Mutating an antibody Fv against a MerR-type helix-turn-helix protein

The target was an HTH merR-type domain-containing protein from an unclassified Candidatus Pelagibacter: MNKKKKAFKTVGEVCQILGLIDNTTGRNKTYLLRFWEKKFKQAKCSVVYNGRRYYSDDNIKVLHTIKSLLNDEGLTLNKVKMLLNEKKTKTEVDSKNDKYINHEQLKKIKKIISEIKNIL

The starting binder was an antibody Fv with a heavy chain (HC) and a light chain (LC): VH: EVQLVQSGPEVKKPGASIKVSCRASGYTFIYHNITWVRQAPGQGLEWMGWISPLAGITNSAQKFQGRVTMTTDTSTSTAYMEVRSLRSDDTAVYYCARKDRSDSPFGSLDYWGQGTLVTVSS VL: DIVMTQSPLSLPVTLGQPASISCRSSRGLLYNGRTNYLNWFQQRPGQSPRRLIHNASNRASGVPDRFSGSGSRTDFTLKISRVEAEDVGVYYCMQNYEYPPTFGQGTKVEIK

Predicted complex (target, then binder):
């Protein structure tokens, strides 16, 4: 367990790594990680020990992807949830709305998702 | 062996810009924020700002008022700090430093670069 | 901003004797009643700063045990139990309690 604690990151460390920090106060936005855990089953930690959550490298990669899709690509929570849950053979439920996402953005989003599919 | 190796000293004229590099090795670059600190000749240390290498998110001291741009290149494990519109009172040694592992957003600074002297003279 | 005040600003010391540096903050640095966010750095002549102490009393790896930090809230002390020649330099305290982090003015330690 002590070796895993060194390799894994706490909620606060993950906030620092992902830049989830209030720029005025300097406080970690830990509530965002908890909120994403509720919204996305893939946004989980690997270990809970003595009530503290610990995140692996793979957990952090998934959280970074969620942040990028929400903040950089401007997707809704529901669209991100569907993208993370979708298998290749399924028809996307929001594909009807894909005409508001240009082809270049869609290609970028698909590449982003493909890089973490093995983790999901 | 954590190392932060900075670019060499530079002499600049007022109004020019400077971009200091900080190449990191011996650790996983994206897991530690990089802080920039400067020291005017004969003076103390002054915090300038920090950058999250993975997210690209920055925070800088208000006195620099957008004159400072911090960036990273994760493929080369290198942080950059640019100061534009240089003035003579920007003459200083500029340091990069690594944030330690802690829950504190600013953390302590466990490893420091060797410093880059930037001299701004007319 | 939190003002960090060091005293003395200049400290001539005798080899083998103890030395003590004070750092006072304008606001308490004790977070959640548990951790004082106060650091000590050493800058030898011509060198970059080196971390000695974090969280007021935690010695950094590789730092000799003749260095110790103490204090809480607003009053902090760095002690050197037996000064050695390589201890010459400027010592800085720094708070990382709130934005922006700030340093003390520095204390120059010289062998007399």

Binder residues carry HC or LC and are numbered sequentially along each chain; residues without a prefix belong to the target. Nothing here was measured, and every structure and effect is a prediction.

The site included a helix bearing Glu13, Gln16, Ile17 and Leu18, its flanking loops, and the helical residues Asp57 and His64. At the start, CDR-H2 lay against Ile17, Leu18 and His64, while CDR-H3 reached from Lys6 and Glu13 to the loop spanning Ile21 to Asn28.

The first variant combined HC L54Y, LC N96S and LC Y99F. The short version: likely better binding. In CDR-H2, HC Leu54 had rested on Ile17 and His64; tyrosine kept both and added Leu18 and Ile60, plausibly because a broad ring covers more of this largely hydrophobic patch. In CDR-L3, LC Phe99 settled against Asn23, whereas tyrosine had grazed Thr24 and Thr25, and LC position 96 made no lasting contact either way. No mutation could be credited alone, and all three entered the running best.

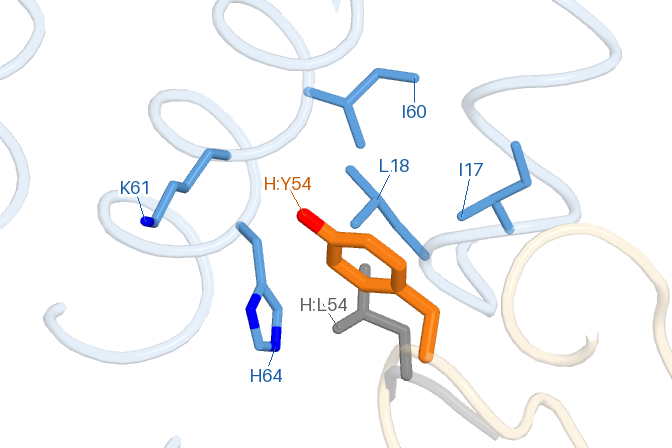
HC L54Y, with the old side chain gray, the new one orange, and target residues Ile17, Leu18, Ile60, Lys61 and His64 blue. Throughout, dashed lines are the polar contacts of just the one model drawn; only those that persist from model to model count as bonds in the text.

HC S104E, in CDR-H3, made the binder superior to the running best in predicted binding. Serine and glutamate both merely brushed Gln16, so the contacts did not explain the gain. The mutation was carried forward.

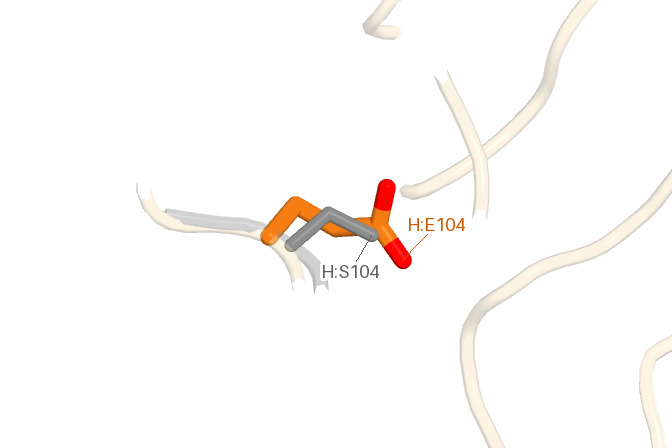
HC S104E, with no target residue near enough to draw.

HC E104R appeared, in the model, highly detrimental to binding. Glutamate had only skimmed Gln16, yet arginine left no reliable bound arrangement. A long positive side chain may suit this lysine-rich target less well than a neutral or negative one, though no contact established that. HC Glu104 stayed.

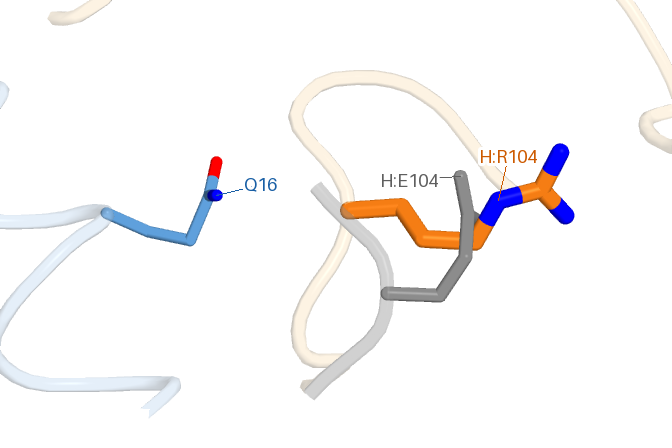
HC E104R beside Gln16.

Introducing HC S102A brought a steep decline in predicted binding. This CDR-H3 serine had hydrogen-bonded to Gln16 through its backbone, and the variant could not be placed with confidence. Alanine has the same backbone groups, so the lost hydroxyl may have mattered indirectly, perhaps by shaping the loop.

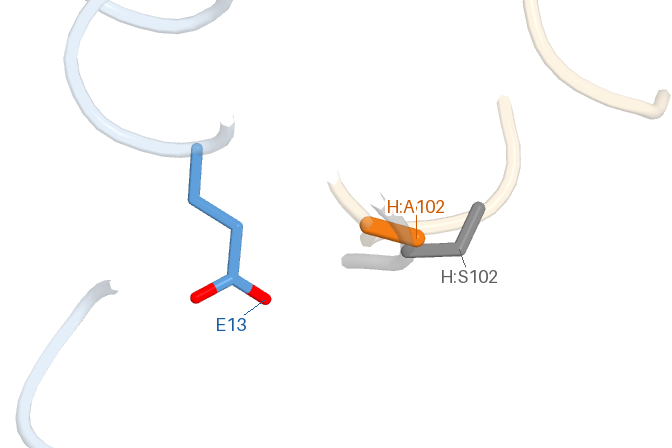
HC S102A beside Glu13.

For the variant with HC Y54R, HC N59D and LC Y97H, the interface was predicted to bind far worse. HC Tyr54 had covered the hydrophobic patch, HC Asn59 had hydrogen-bonded to Asn23, and LC Tyr97 in CDR-L3 had held Arg27 through packing and a backbone hydrogen bond. No dependable complex emerged. Putting charge on the patch was one possible cause among several.

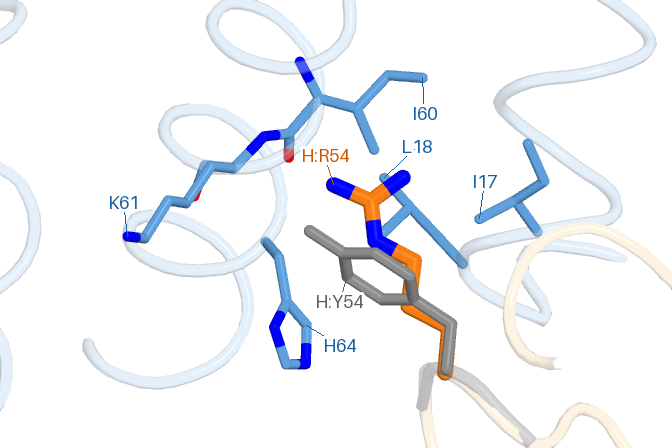
HC Y54R overlaid on the earlier pose, with Ile17, Leu18, Ile60 and His64.

Against the running best, HC N33K, HC P105A and LC F99L were predicted to leave a much poorer binder. HC Asn33 in CDR-H1 had hydrogen-bonded to the Gln16 backbone, HC Pro105 had leaned on Gln16, and LC Phe99 had lightly touched Asn23 through Gly26. The new contacts were uncertain, but a longer lysine and a missing proline ring could both disturb the fit around Gln16.

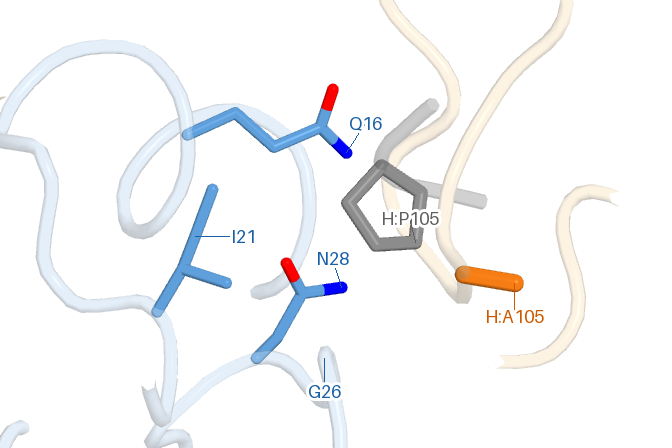
HC P105A overlaid on the earlier pose, with Gln16, Ile21, Gly26 and Asn28.

The short version for HC P105S: likely much worse binding. Serine traded proline's packing on Gln16 for a backbone hydrogen bond to it. Meanwhile HC Asp103 lost its own backbone bond to Gln16 and gained contact with Gly12, and HC Trp50 came off Gly19. Proline restricts backbone motion, so it may have held CDR-H3 in a useful shape.

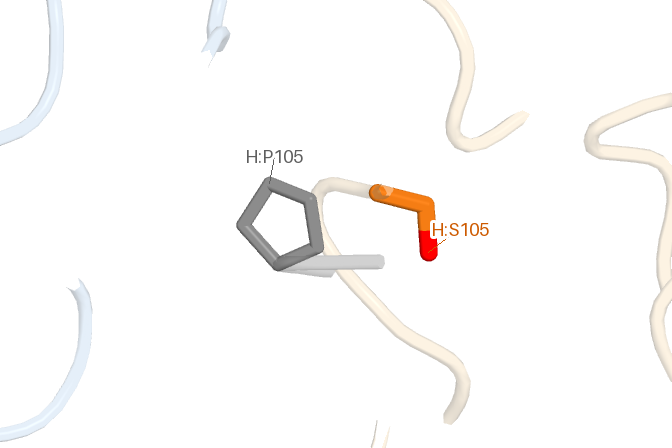
HC P105S, with the old binder overlaid on the new pose and no target residue near enough to draw.

HC A55N made the binder far inferior to the running best in modelled binding. This CDR-H2 alanine had sat against Leu18, and asparagine gave no trustworthy placement. A larger, polar amide probably fitted badly where a methyl group had met a hydrophobic side chain.

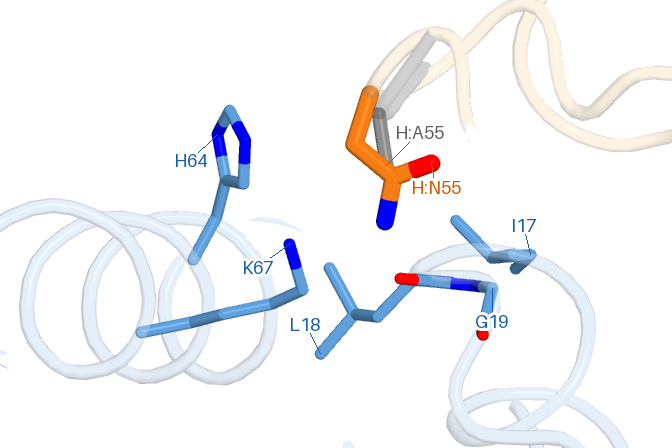
HC A55N overlaid on the earlier pose, with Ile17, Leu18, Gly19, His64 and Lys67.

Together, HC I30R, HC Y54K and LC Y31E appeared strongly detrimental to predicted binding. HC Ile30 had grazed Ile17, HC Tyr54 had covered the patch, and LC Tyr31 in CDR-L1 had lain against Arg27. The variant's position was unresolved. Exchanging two contacting rings for charged side chains may have cost packing, but their effects were not separated.

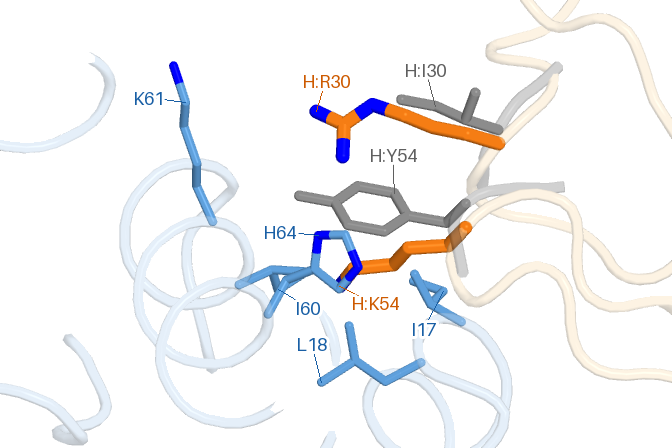
HC Y54K and HC I30R overlaid on the earlier pose, with Ile17, Leu18, Ile60 and His64.

Introducing HC Y54F, HC R101K and HC D103S gave a large decline in computed binding. HC Phe54 kept all of tyrosine's packing partners, which pointed suspicion toward CDR-H3. There, HC Arg101 had formed a salt bridge with Glu13 and hydrogen bonds to the Lys6 and Phe8 backbones, whereas lysine scarcely reached Glu13. HC Ser103 kept aspartate's backbone bond to Asn28 and met Gly12, but lost the bonds to Thr10 and Gln16.

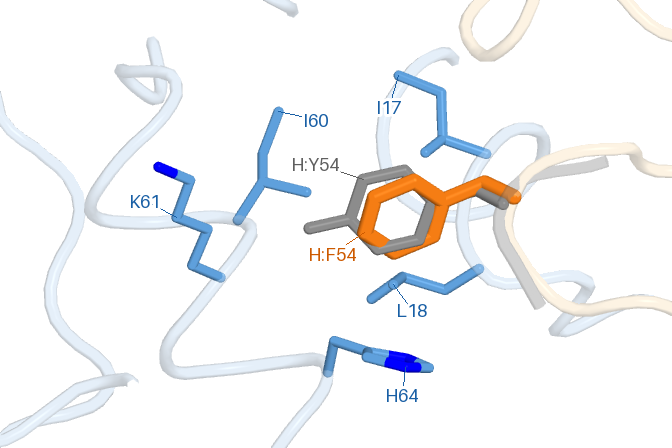
HC Y54F among Ile17, Leu18, Ile60, Lys61 and His64.

With HC N33D, HC N59S and HC D103T, the interface was expected to bind far worse. The original residues had hydrogen-bonded to Thr10, Gln16, Asn23 and Asn28, and the variant had no convincing bound structure. Aspartate lacks asparagine's donor group, serine is shorter than asparagine, and threonine has no carboxylate, so each could have weakened this network.

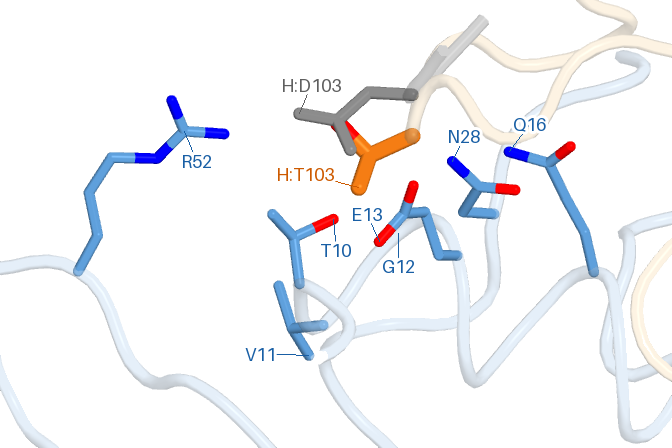
HC D103T overlaid on the earlier pose, with Thr10, Gln16, Asn28 and Arg52.

HC N59H, HC F106I and LC F99T were predicted to leave a much poorer binder than the running best. HC His59 lost the bond to Asn23, HC Ile106 lost phenylalanine's packing against Ile21 and Gly26, and LC Thr99 brushed only Gly26. Elsewhere, HC Asn33 lost its bond to Gln16, and HC Asp103 approached the like-charged Glu13. A looser hold on the target loop may have shifted the wider interface.

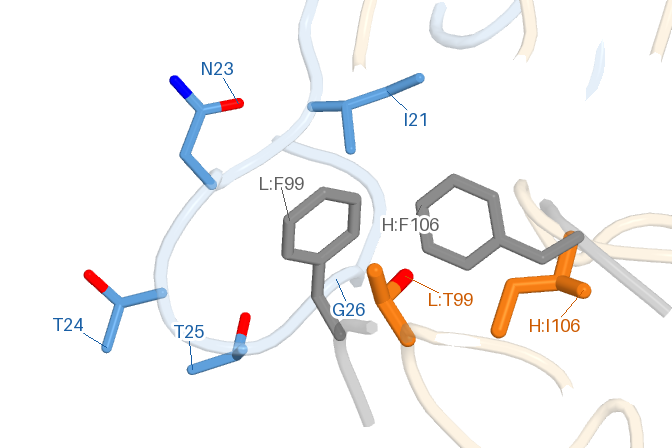
LC F99T and HC F106I beside Ile21 and Asn23 through Gly26.

The short version for HC R101K, HC D103S and HC P105S: likely far worse binding. These positions had tied CDR-H3 to Lys6, Phe8, Thr10, Glu13, Gln16 and Asn28, and no reliable complex remained. HC P105S had been damaging alone, so it might have sufficed here.

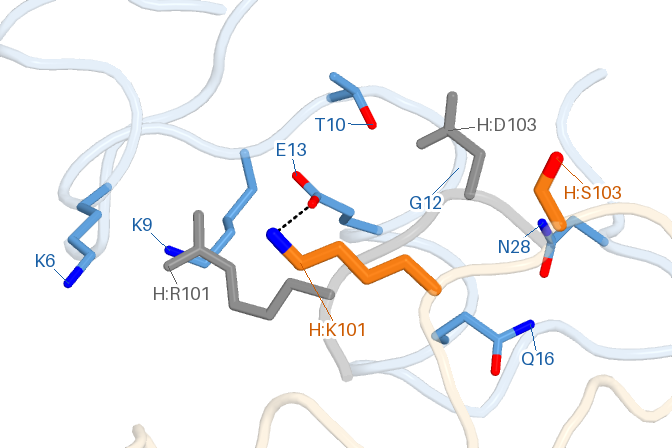
HC D103S and HC R101K near Lys6, Thr10, Glu13, Gln16 and Asn28.

HC R101N made the binder far inferior to the running best in predicted binding. Asparagine only grazed Lys9 and Glu13, losing the salt bridge and the bonds to the Lys6 and Phe8 backbones. HC Pro105 also came off Gln16, and HC Trp50 off Gly19. A short, neutral amide presumably could not replace arginine's reach, charge and hydrogen-bond donors.

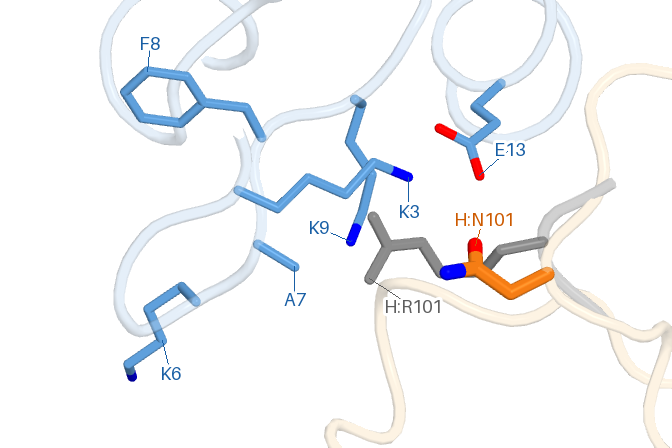
HC R101N near Lys6, Phe8, Lys9 and Glu13.

The best design overall, predicted to bind far better than the start, carried HC L54Y, HC S104E, LC N96S and LC Y99F: VH: EVQLVQSGPEVKKPGASIKVSCRASGYTFIYHNITWVRQAPGQGLEWMGWISPYAGITNSAQKFQGRVTMTTDTSTSTAYMEVRSLRSDDTAVYYCARKDRSDEPFGSLDYWGQGTLVTVSS VL: DIVMTQSPLSLPVTLGQPASISCRSSRGLLYNGRTNYLNWFQQRPGQSPRRLIHNASNRASGVPDRFSGSGSRTDFTLKISRVEAEDVGVYYCMQSYEFPPTFGQGTKVEIK

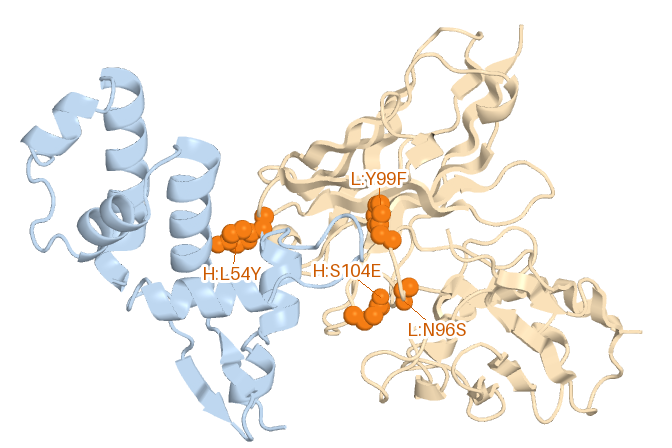
The final complex, with the target pale blue, the binder pale orange, and side chains that differ from the start as orange spheres.

The predictions favored an aromatic ring at HC position 54 over Ile17, Leu18, Ile60 and His64, although that position was never changed alone. Single mutations supported a small alanine at HC position 55 and, in CDR-H3, HC Arg101 for Glu13 and the nearby backbone, with HC Ser102, HC Glu104 and HC Pro105 around Gln16. Grouped mutations gave weaker support for hydrogen bonding by HC Asn33, HC Asn59 and HC Asp103, and for the rings of HC Phe106, LC Tyr31 and LC Tyr97 along the Ile21 to Arg27 loop. The predictions argued against polar bulk beside Leu18, arginine at HC position 104, shortening HC Arg101, removing the HC Ser102 hydroxyl or the HC Pro105 ring and, more tentatively, placing positive charge on the hydrophobic patch.